# Changing a nanobody against GmuR, two residues at a time

The target comes from GmuR, an HTH-type transcriptional regulator of Lactobacillaceae: MCLYKNDEVYDIIRQRVLDGRPAKLEYTVMPVNRIPGITIDVLHKSIYSYIQNDLGLKIGKDSRVITAEKSDAYDIKYLDCMSDDPVLCVQQKAFLEDGRPFELSESRNRYDRGALTVSGD

The starting nanobody is: EVQLQASGGGLVQAGGSLRLSCAASRSISSLLYMGWYRQAPGKQRELVASIDSDSLKIYPDSVKGRFAISRDNAENTVYLQMNSLKPEDTAVYYCNTKDRSGKEFWGQGTQVTVSS

A model of the two together, with the target as the first chain:
């Protein structure tokens, strides 16, 4: 999961709870040398707001692969899923405007606790 | 002012489990987050887990699937369940919090030792 062979990375797992029950599991990898200064405060607020507003960096393209998948061992443990429960998986790679990747992430969402909304304005 | 009391550390063999507790001197629902950090000798202090007032839980990949943070607002306590412990988990574990004004508070730490 390393963006560069010799890069130091933030490699974290976030679990969101909705109404007292797990809803979303998010795996995030970001290189420290591109997105310095990520703290626990940033992780509990908004990473993208920190990047844009505090660091003044411009985000370029992103790509997303959205799949329906069966629950894996971590979905069972962290999302209280059964082995055949579906999850909505969103894999994302994001780039700075200069084309360098700065984020690899995967979110796994319980089928019964939310939706992904996409607007085509 | 928040005082934090960490407990539950000890000596355990690899593969074992421990449960750490961090009791706060005031309501934990009024705090921005509570978390666990650890520091092994000669190493920098590192995040182990955190939980905020919306129950967003954050873990580094190094504890994936092995550690679980939870909270009990009625007891003003945050727990860290540590399973499948490894010798590299040996460290002093500190709980910390930040209040809504942004001030940080730290507990005294509790030693966790995992023998091979």
């Amino acid at each position: 999961m390393c963006l560069y062979k010799n890069d130091e990375v933030y490699d974290i797992i976030r679990q969101r709870v909705l109404d007292g029950r797990p809803a979303k599991l998010e795996y995030t990898v970001m290189p420290v040398n591109r997105i310095p200064g990520i703290t626990i405060d940033v992780l509990h607020k908004s990473i993208y707001s920190y990047i844009q507003n505090d660091l003044g960096l411009k985000i370029g393209k992103d790509s997303r692969v959205i799949t329906a998948e069966k629950s894996d061992a971590y979905d069972i443990k962290y999302l209280d899923c059964m082995s055949d429960d579906p999850v909505l998986c969103v894999q994302q790679k994001a780039f700075l405007e200069d084309g360098r990747p700065f984020e690899l992430s995967e979110s796994r969402n319980r089928y019964d606790r939310g939706a992904l909304t996409v607007s085509g304005d | 002012e928040v005082q934090l009391q960490a407990s539950g550390g000890g000596l355990v063999q690899a593969g074992g489990s421990l449960r750490l507790s961090c009791a706060a001197s005031r309501s934990i629902s009024s705090l921005l987050y509570m978390g666990w950090y650890r520091q092994a000798p000669g190493k920098q202090r590192e995040l182990v887990a955190s939980i905020d007032s919306d129950s967003l839980k954050i873990y580094p990949d190094s504890v994936k699937g092995r550690f679980a943070i939870s909270r009990d607002n009625a007891e003003n306590t945050v727990y860290l369940q540590m399973n499948s412990l490894k010798p590299e988990d040996t460290a002093v574990y500190y709980c910390n919090t930040k209040d809504r004004s942004g001030k940080e508070f730290w507990g005294q730490g509790t030693q966790v030792t995992v023998s091979s």

All structures and binding verdicts here are computed, and none has been checked by experiment. Numbering runs sequentially along each chain, without an antibody scheme, and residues are the nanobody's unless marked as the target's.

The site has two main parts. Along a strand, K57, Y59 and D61 form backbone hydrogen bonds with target Q15, I13 and D11. On a neighboring helical patch, Y33, S50, D52 and I58 gather around target I40 and H44. Most of these nanobody residues belong to the CDR2 loop. Each mutant is built on the current lead, initially the starting design.

## I51Q and I58S

What happens when two CDR2 isoleucines turn polar?

Prediction: The mutant is predicted to bind far worse. I51 only grazes target H44, but I58 nestles against target R14, I40, L43 and H44. No reliable pose emerges, possibly because serine cannot fill that space.

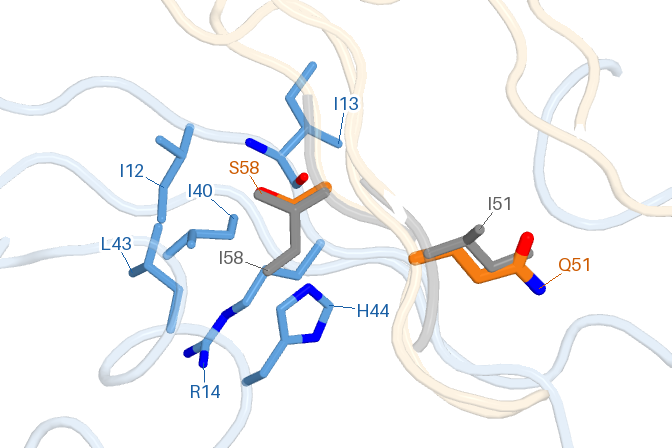
I51Q and I58S near target I40, L43 and H44, with old side chains gray, new ones orange and target residues blue. Each close-up shows one of several predicted models, with close polar atoms joined by dashes; the text counts only contacts that most of the models share.

## Y33K and L56D

How do new charges in CDR1 and CDR2 fare?

Prediction: This is a large predicted loss. Y33 hydrogen-bonds to target D41 and covers target I40 and H44, while L56 rests on target R16 and H44. The new charges look complementary but probably cannot replace that packing.

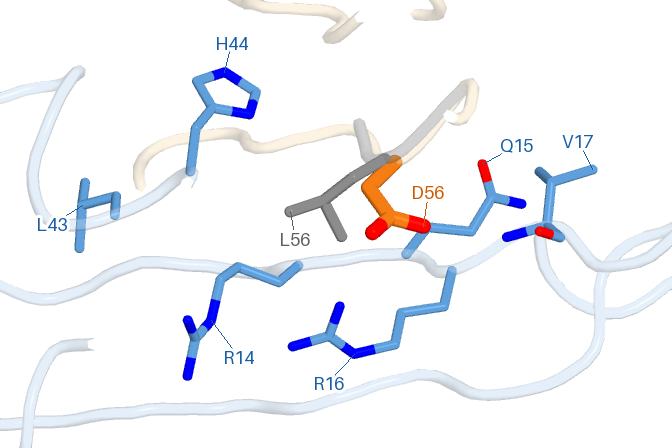
L56D beside target R16 and H44.

## S50M and D54Y

What does extra bulk do in CDR2?

Prediction: The modelled interface deteriorates sharply. S50 sits against target I40 and hydrogen-bonds to target H44, whereas D54 merely brushes target V17. Methionine lacks the hydroxyl and may crowd the helix, though tyrosine could also contribute.

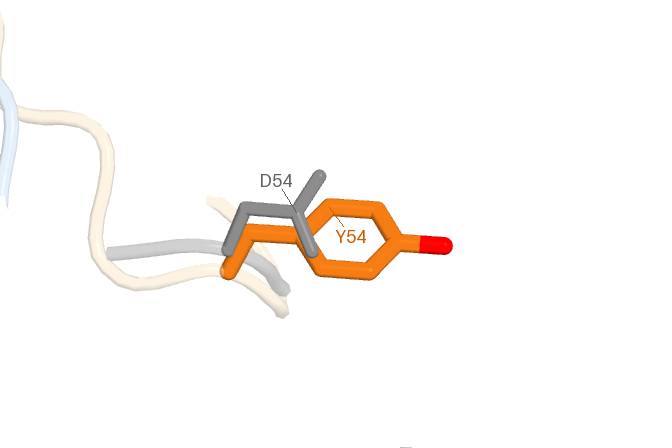
A close-up of D54Y.

## L56Y and I58N

Can a ring and an amide replace two aliphatic CDR2 side chains?

Prediction: The result is a much poorer predicted binder, with no dependable pose. Asparagine plausibly suits hydrophobic target I40 and L43 less than isoleucine does, and tyrosine may fit awkwardly by target R16.

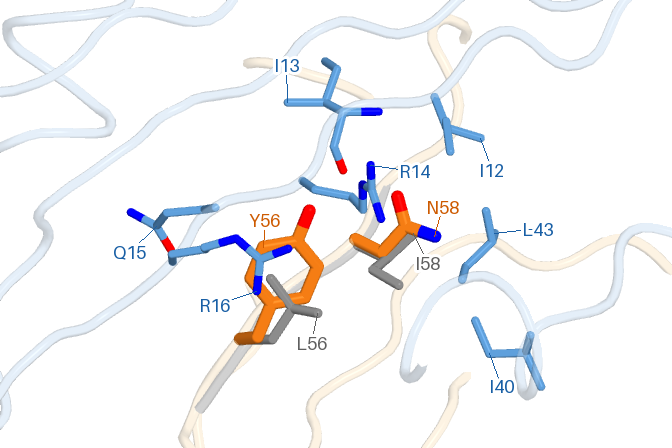
L56Y and I58N near target R16, I40 and L43.

## D52G and Y59R

What if CDR2 loses an acid and gains a base?

Prediction: The pair is predicted to destabilize the complex severely. Glycine removes the side chain of D52, which hydrogen-bonds to target H44. Y59 bonds to target I13 through its backbone, as arginine could, so its role is less clear.

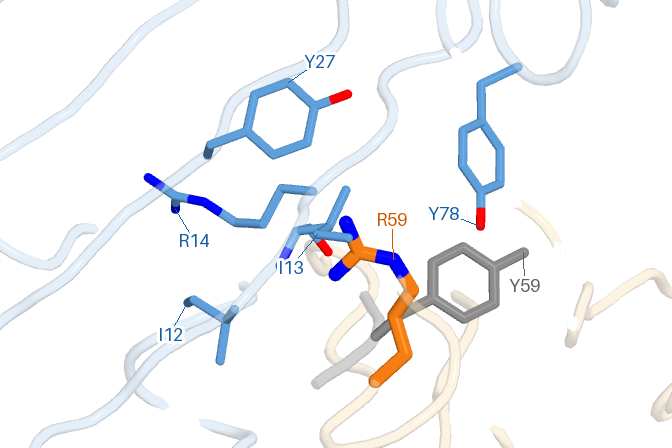
Y59R near target I13, Y27 and Y78.

## S50I and I58D

Does it matter which of these CDR2 positions is hydrophobic?

Prediction: Predicted binding is far worse. Isoleucine cannot reproduce serine's hydrogen bond to target H44, and aspartate would bring a charge against target I40 and L43. Either could explain the loss.

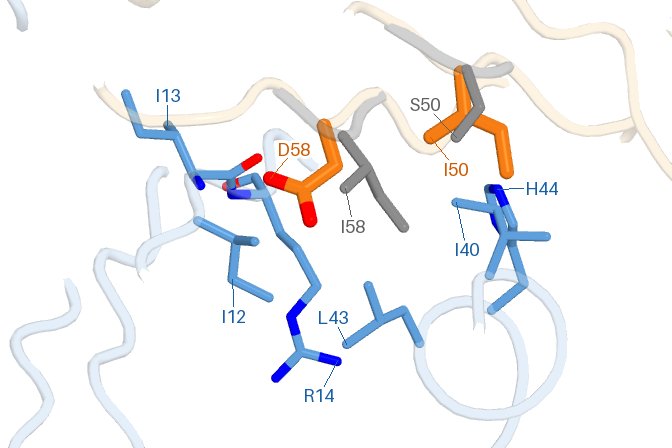
S50I and I58D facing target I40, L43 and H44.

## S53K and S55W

What comes of enlarging two CDR2 serines?

Prediction: This is a large predicted gain, and the mutant becomes the current lead. Like serine before it, W55 lies against target V17, and its broad ring probably buries more of the valine. Position 53 makes no lasting contact either way, while framework F67 gains a backbone hydrogen bond to target Y78. Neither change is tested alone, so the credit belongs to the pair.

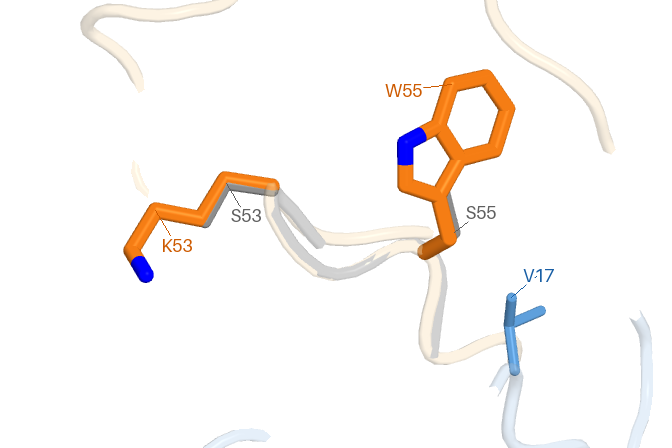
S53K and S55W with target V17.

## D54E and R100Y

How about a longer acid in CDR2 and a ring in CDR3?

Prediction: Predicted binding is about the same, so the current lead stays. E54 just reaches target V17, and position 100 still has no regular partner. New packing of L32 against target K45 and S50 against target H44 may offset Y33's lost hydrogen bond to target D41.

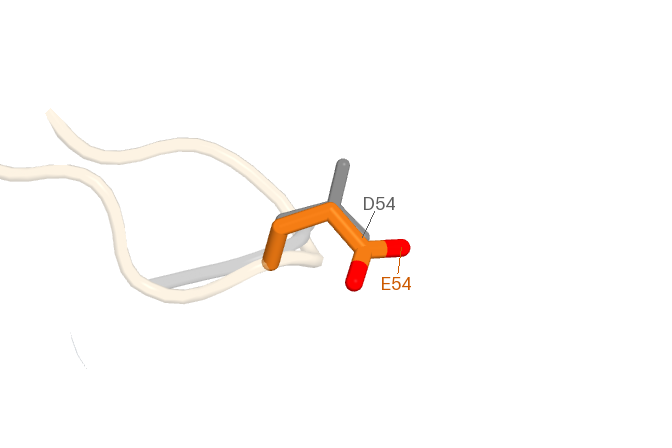
A close-up of D54E.

## I58W and Y59I

What if the aromatic and aliphatic roles of these CDR2 neighbors are reversed?

Prediction: The mutant is predicted to bind much worse. Tryptophan may be too large for I58's niche by target I40 and L43. Y59I also removes a ring that, in the current lead, leans on target Y78.

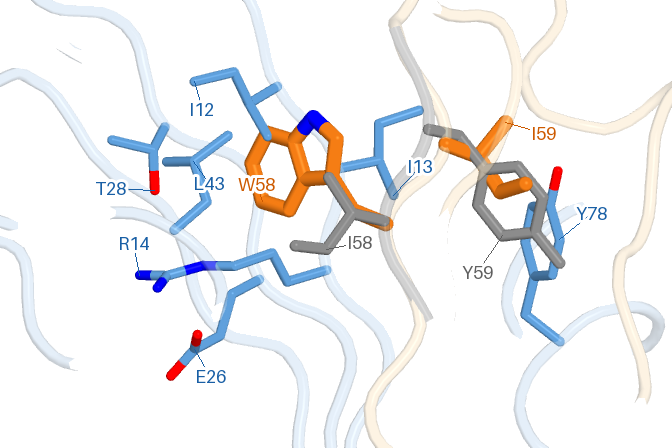
I58W and Y59I near target I13, L43 and Y78.

## S30D and D54E

Do acidic changes in CDR1 and CDR2 make a difference?

Prediction: The modelled interface is essentially unchanged, and neither change is kept. Position 30 has no persistent target contact before or after, and E54 only skims target V17.

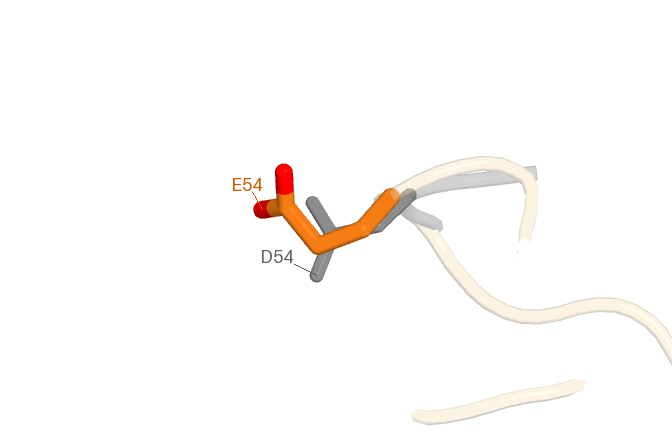
The side chains exchanged in D54E.

## Y33H and I58D

What follows from a smaller CDR1 ring and a CDR2 acid?

Prediction: A steep predicted loss follows. Histidine may not reach target D41 as tyrosine does, and aspartate again seems ill suited to target I40 and L43. No trustworthy pose is available to check either idea.

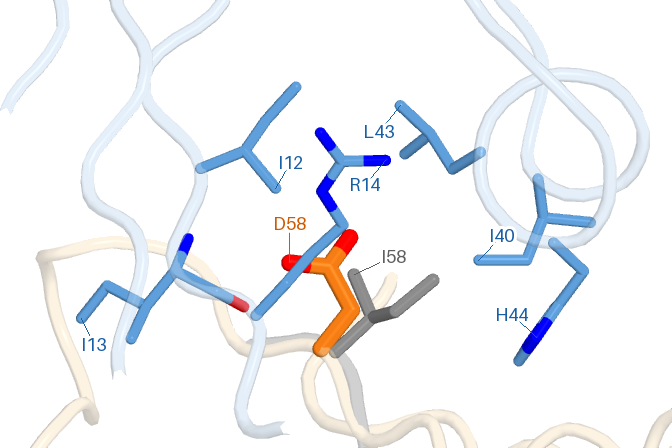
I58D near target R14, I40 and L43.

## S30D and L32N

How does a more polar CDR1 fare?

Prediction: The mutant is a better predicted binder and becomes the current lead, retaining S53K and S55W. Neither position consistently touches the target before or after, so contacts do not explain the gain. S30D also appears in an earlier neutral pair, which points tentatively to L32N without isolating it.

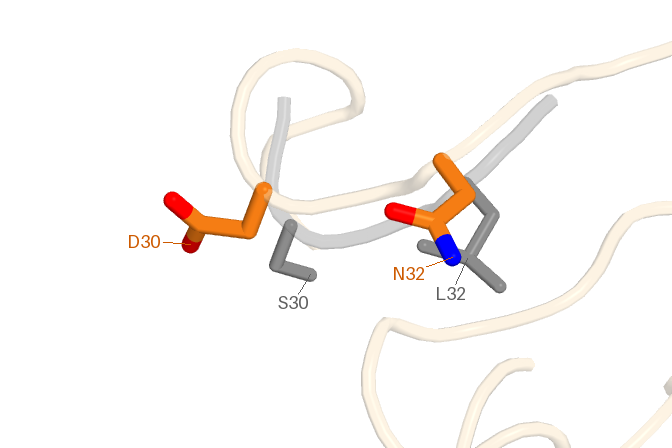
A close-up of S30D and L32N.

## D52N and Y59Q

Can amides stand in for an acid and a ring in CDR2?

Prediction: The modelled interface deteriorates badly. Asparagine resembles D52 in shape but lacks its charge, which may matter to target H44. Glutamine gives up the ring lying against target I13 and Y78.

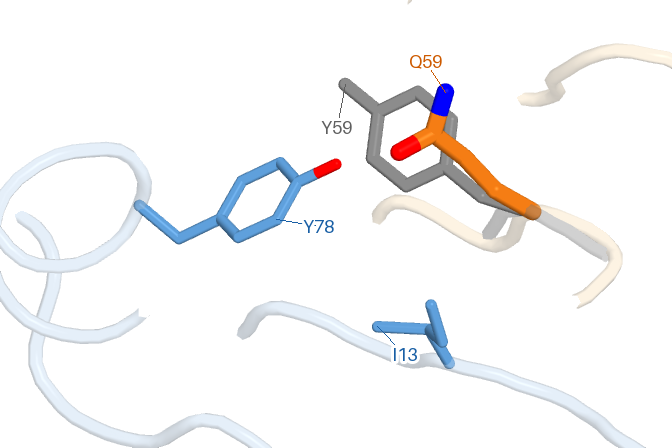
Y59Q beside target I13 and Y78.

## W55N and K57V

What do smaller CDR2 side chains do along the target strand?

Prediction: This mutant is predicted to bind worse. V57 keeps the backbone bond to target Q15 but loses lysine's packing against it. N55 still meets target V17, presumably covering less of it than tryptophan.

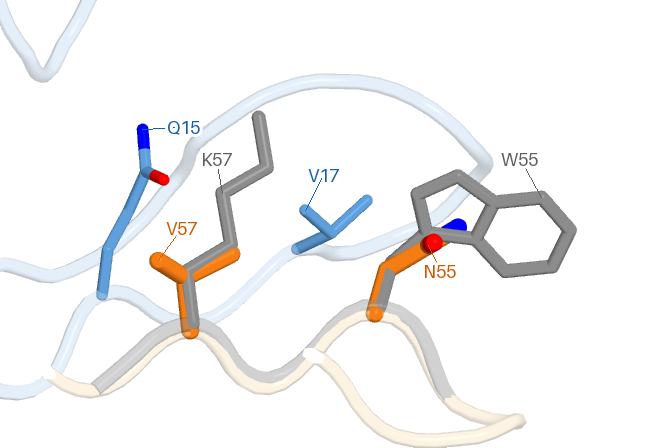
W55N and K57V with target Q15 and V17.

## Y33H and D54L

What about histidine in CDR1 with leucine in CDR2?

Prediction: Together they are predicted to destabilize the complex greatly. D54 hardly contacts target V17, whereas Y33 engages target I40, D41 and H44. That makes Y33H the likelier cause, though leucine is not cleared.

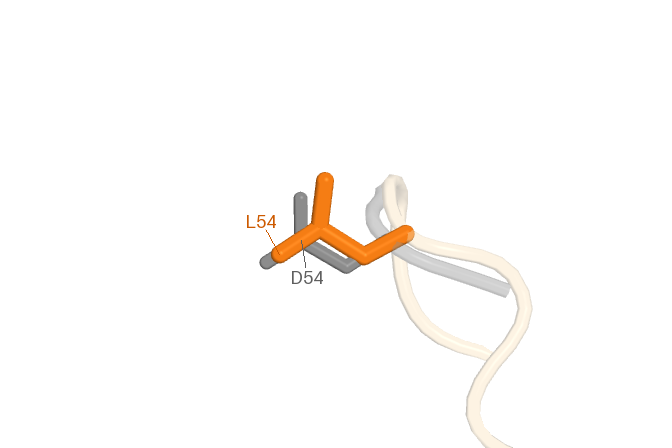
A close-up of D54L.

## K57L and Y59Q

Do side chains matter where CDR2 bonds through its backbone?

Prediction: The mutant is a far poorer predicted binder. Both backbone bonds remain chemically possible, yet no convincing pose results. The packing of K57 against target Q15, and Y59 against target I13 and Y78, may help secure the strand.

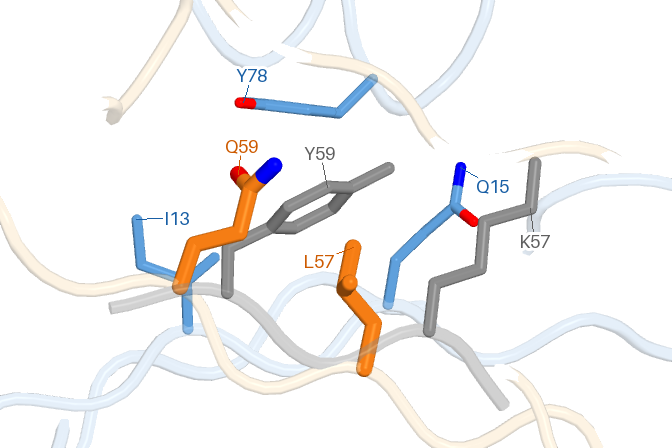
K57L and Y59Q near target I13, Q15 and Y78.

## S50N and I51L

What is the effect of two modest CDR2 changes?

Prediction: The predicted loss is large. Asparagine may be too bulky for serine's spot by target I40 and H44. I51 scarcely meets the target, so any effect of leucine is probably indirect.

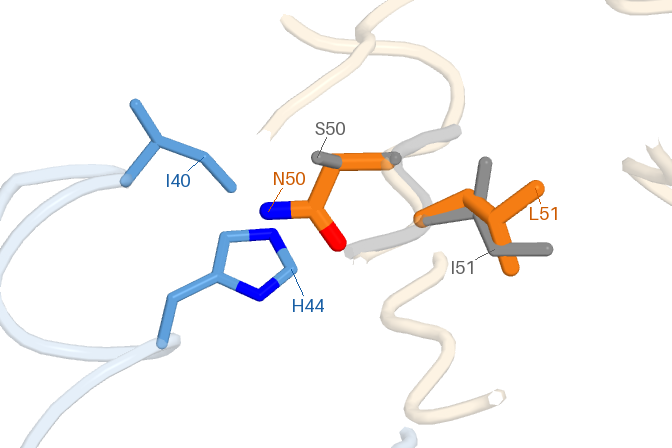
S50N and I51L beside target I40 and H44.

## What GmuR wants from a binder

The best design carries S30D, L32N, S53K and S55W, and is predicted to bind far better than the start, with a confidently modelled interface.

Its sequence is: EVQLQASGGGLVQAGGSLRLSCAASRSISDLNYMGWYRQAPGKQRELVASIDKDWLKIYPDSVKGRFAISRDNAENTVYLQMNSLKPEDTAVYYCNTKDRSGKEFWGQGTQVTVSS

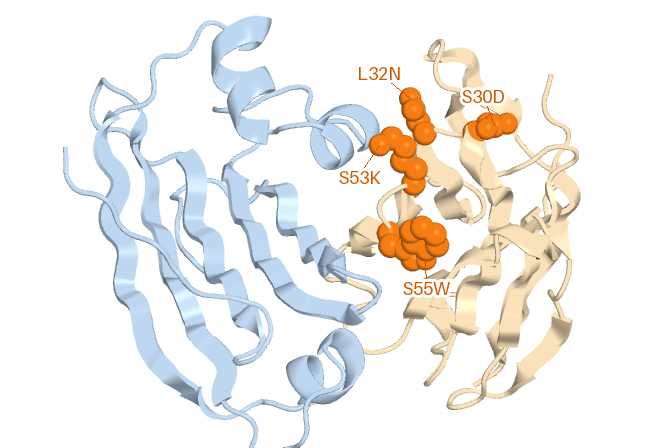
The final complex, with the target pale blue, the nanobody pale orange and changed side chains as orange spheres.

At the helical patch, the predictions favor a close fit: a medium hydrophobic side chain at 58, a small hydroxyl at 50, aspartate at 52 and tyrosine at 33. Along the strand, they favor backbone pairing supported by the long K57 and aromatic Y59, with a broad ring at 55 over target V17. Framework L47, D61, K64 and G65 also make contacts, and K98 forms a salt bridge with target D41, but these positions are untested.

The predictions argue against polar or oversized residues at 58, extra bulk at 50 and replacing Y33, D52 or Y59. Because all changes come in pairs, these preferences are inferences. The predicted gains come from altering the rim of the interface and nearby loop positions while leaving the center intact.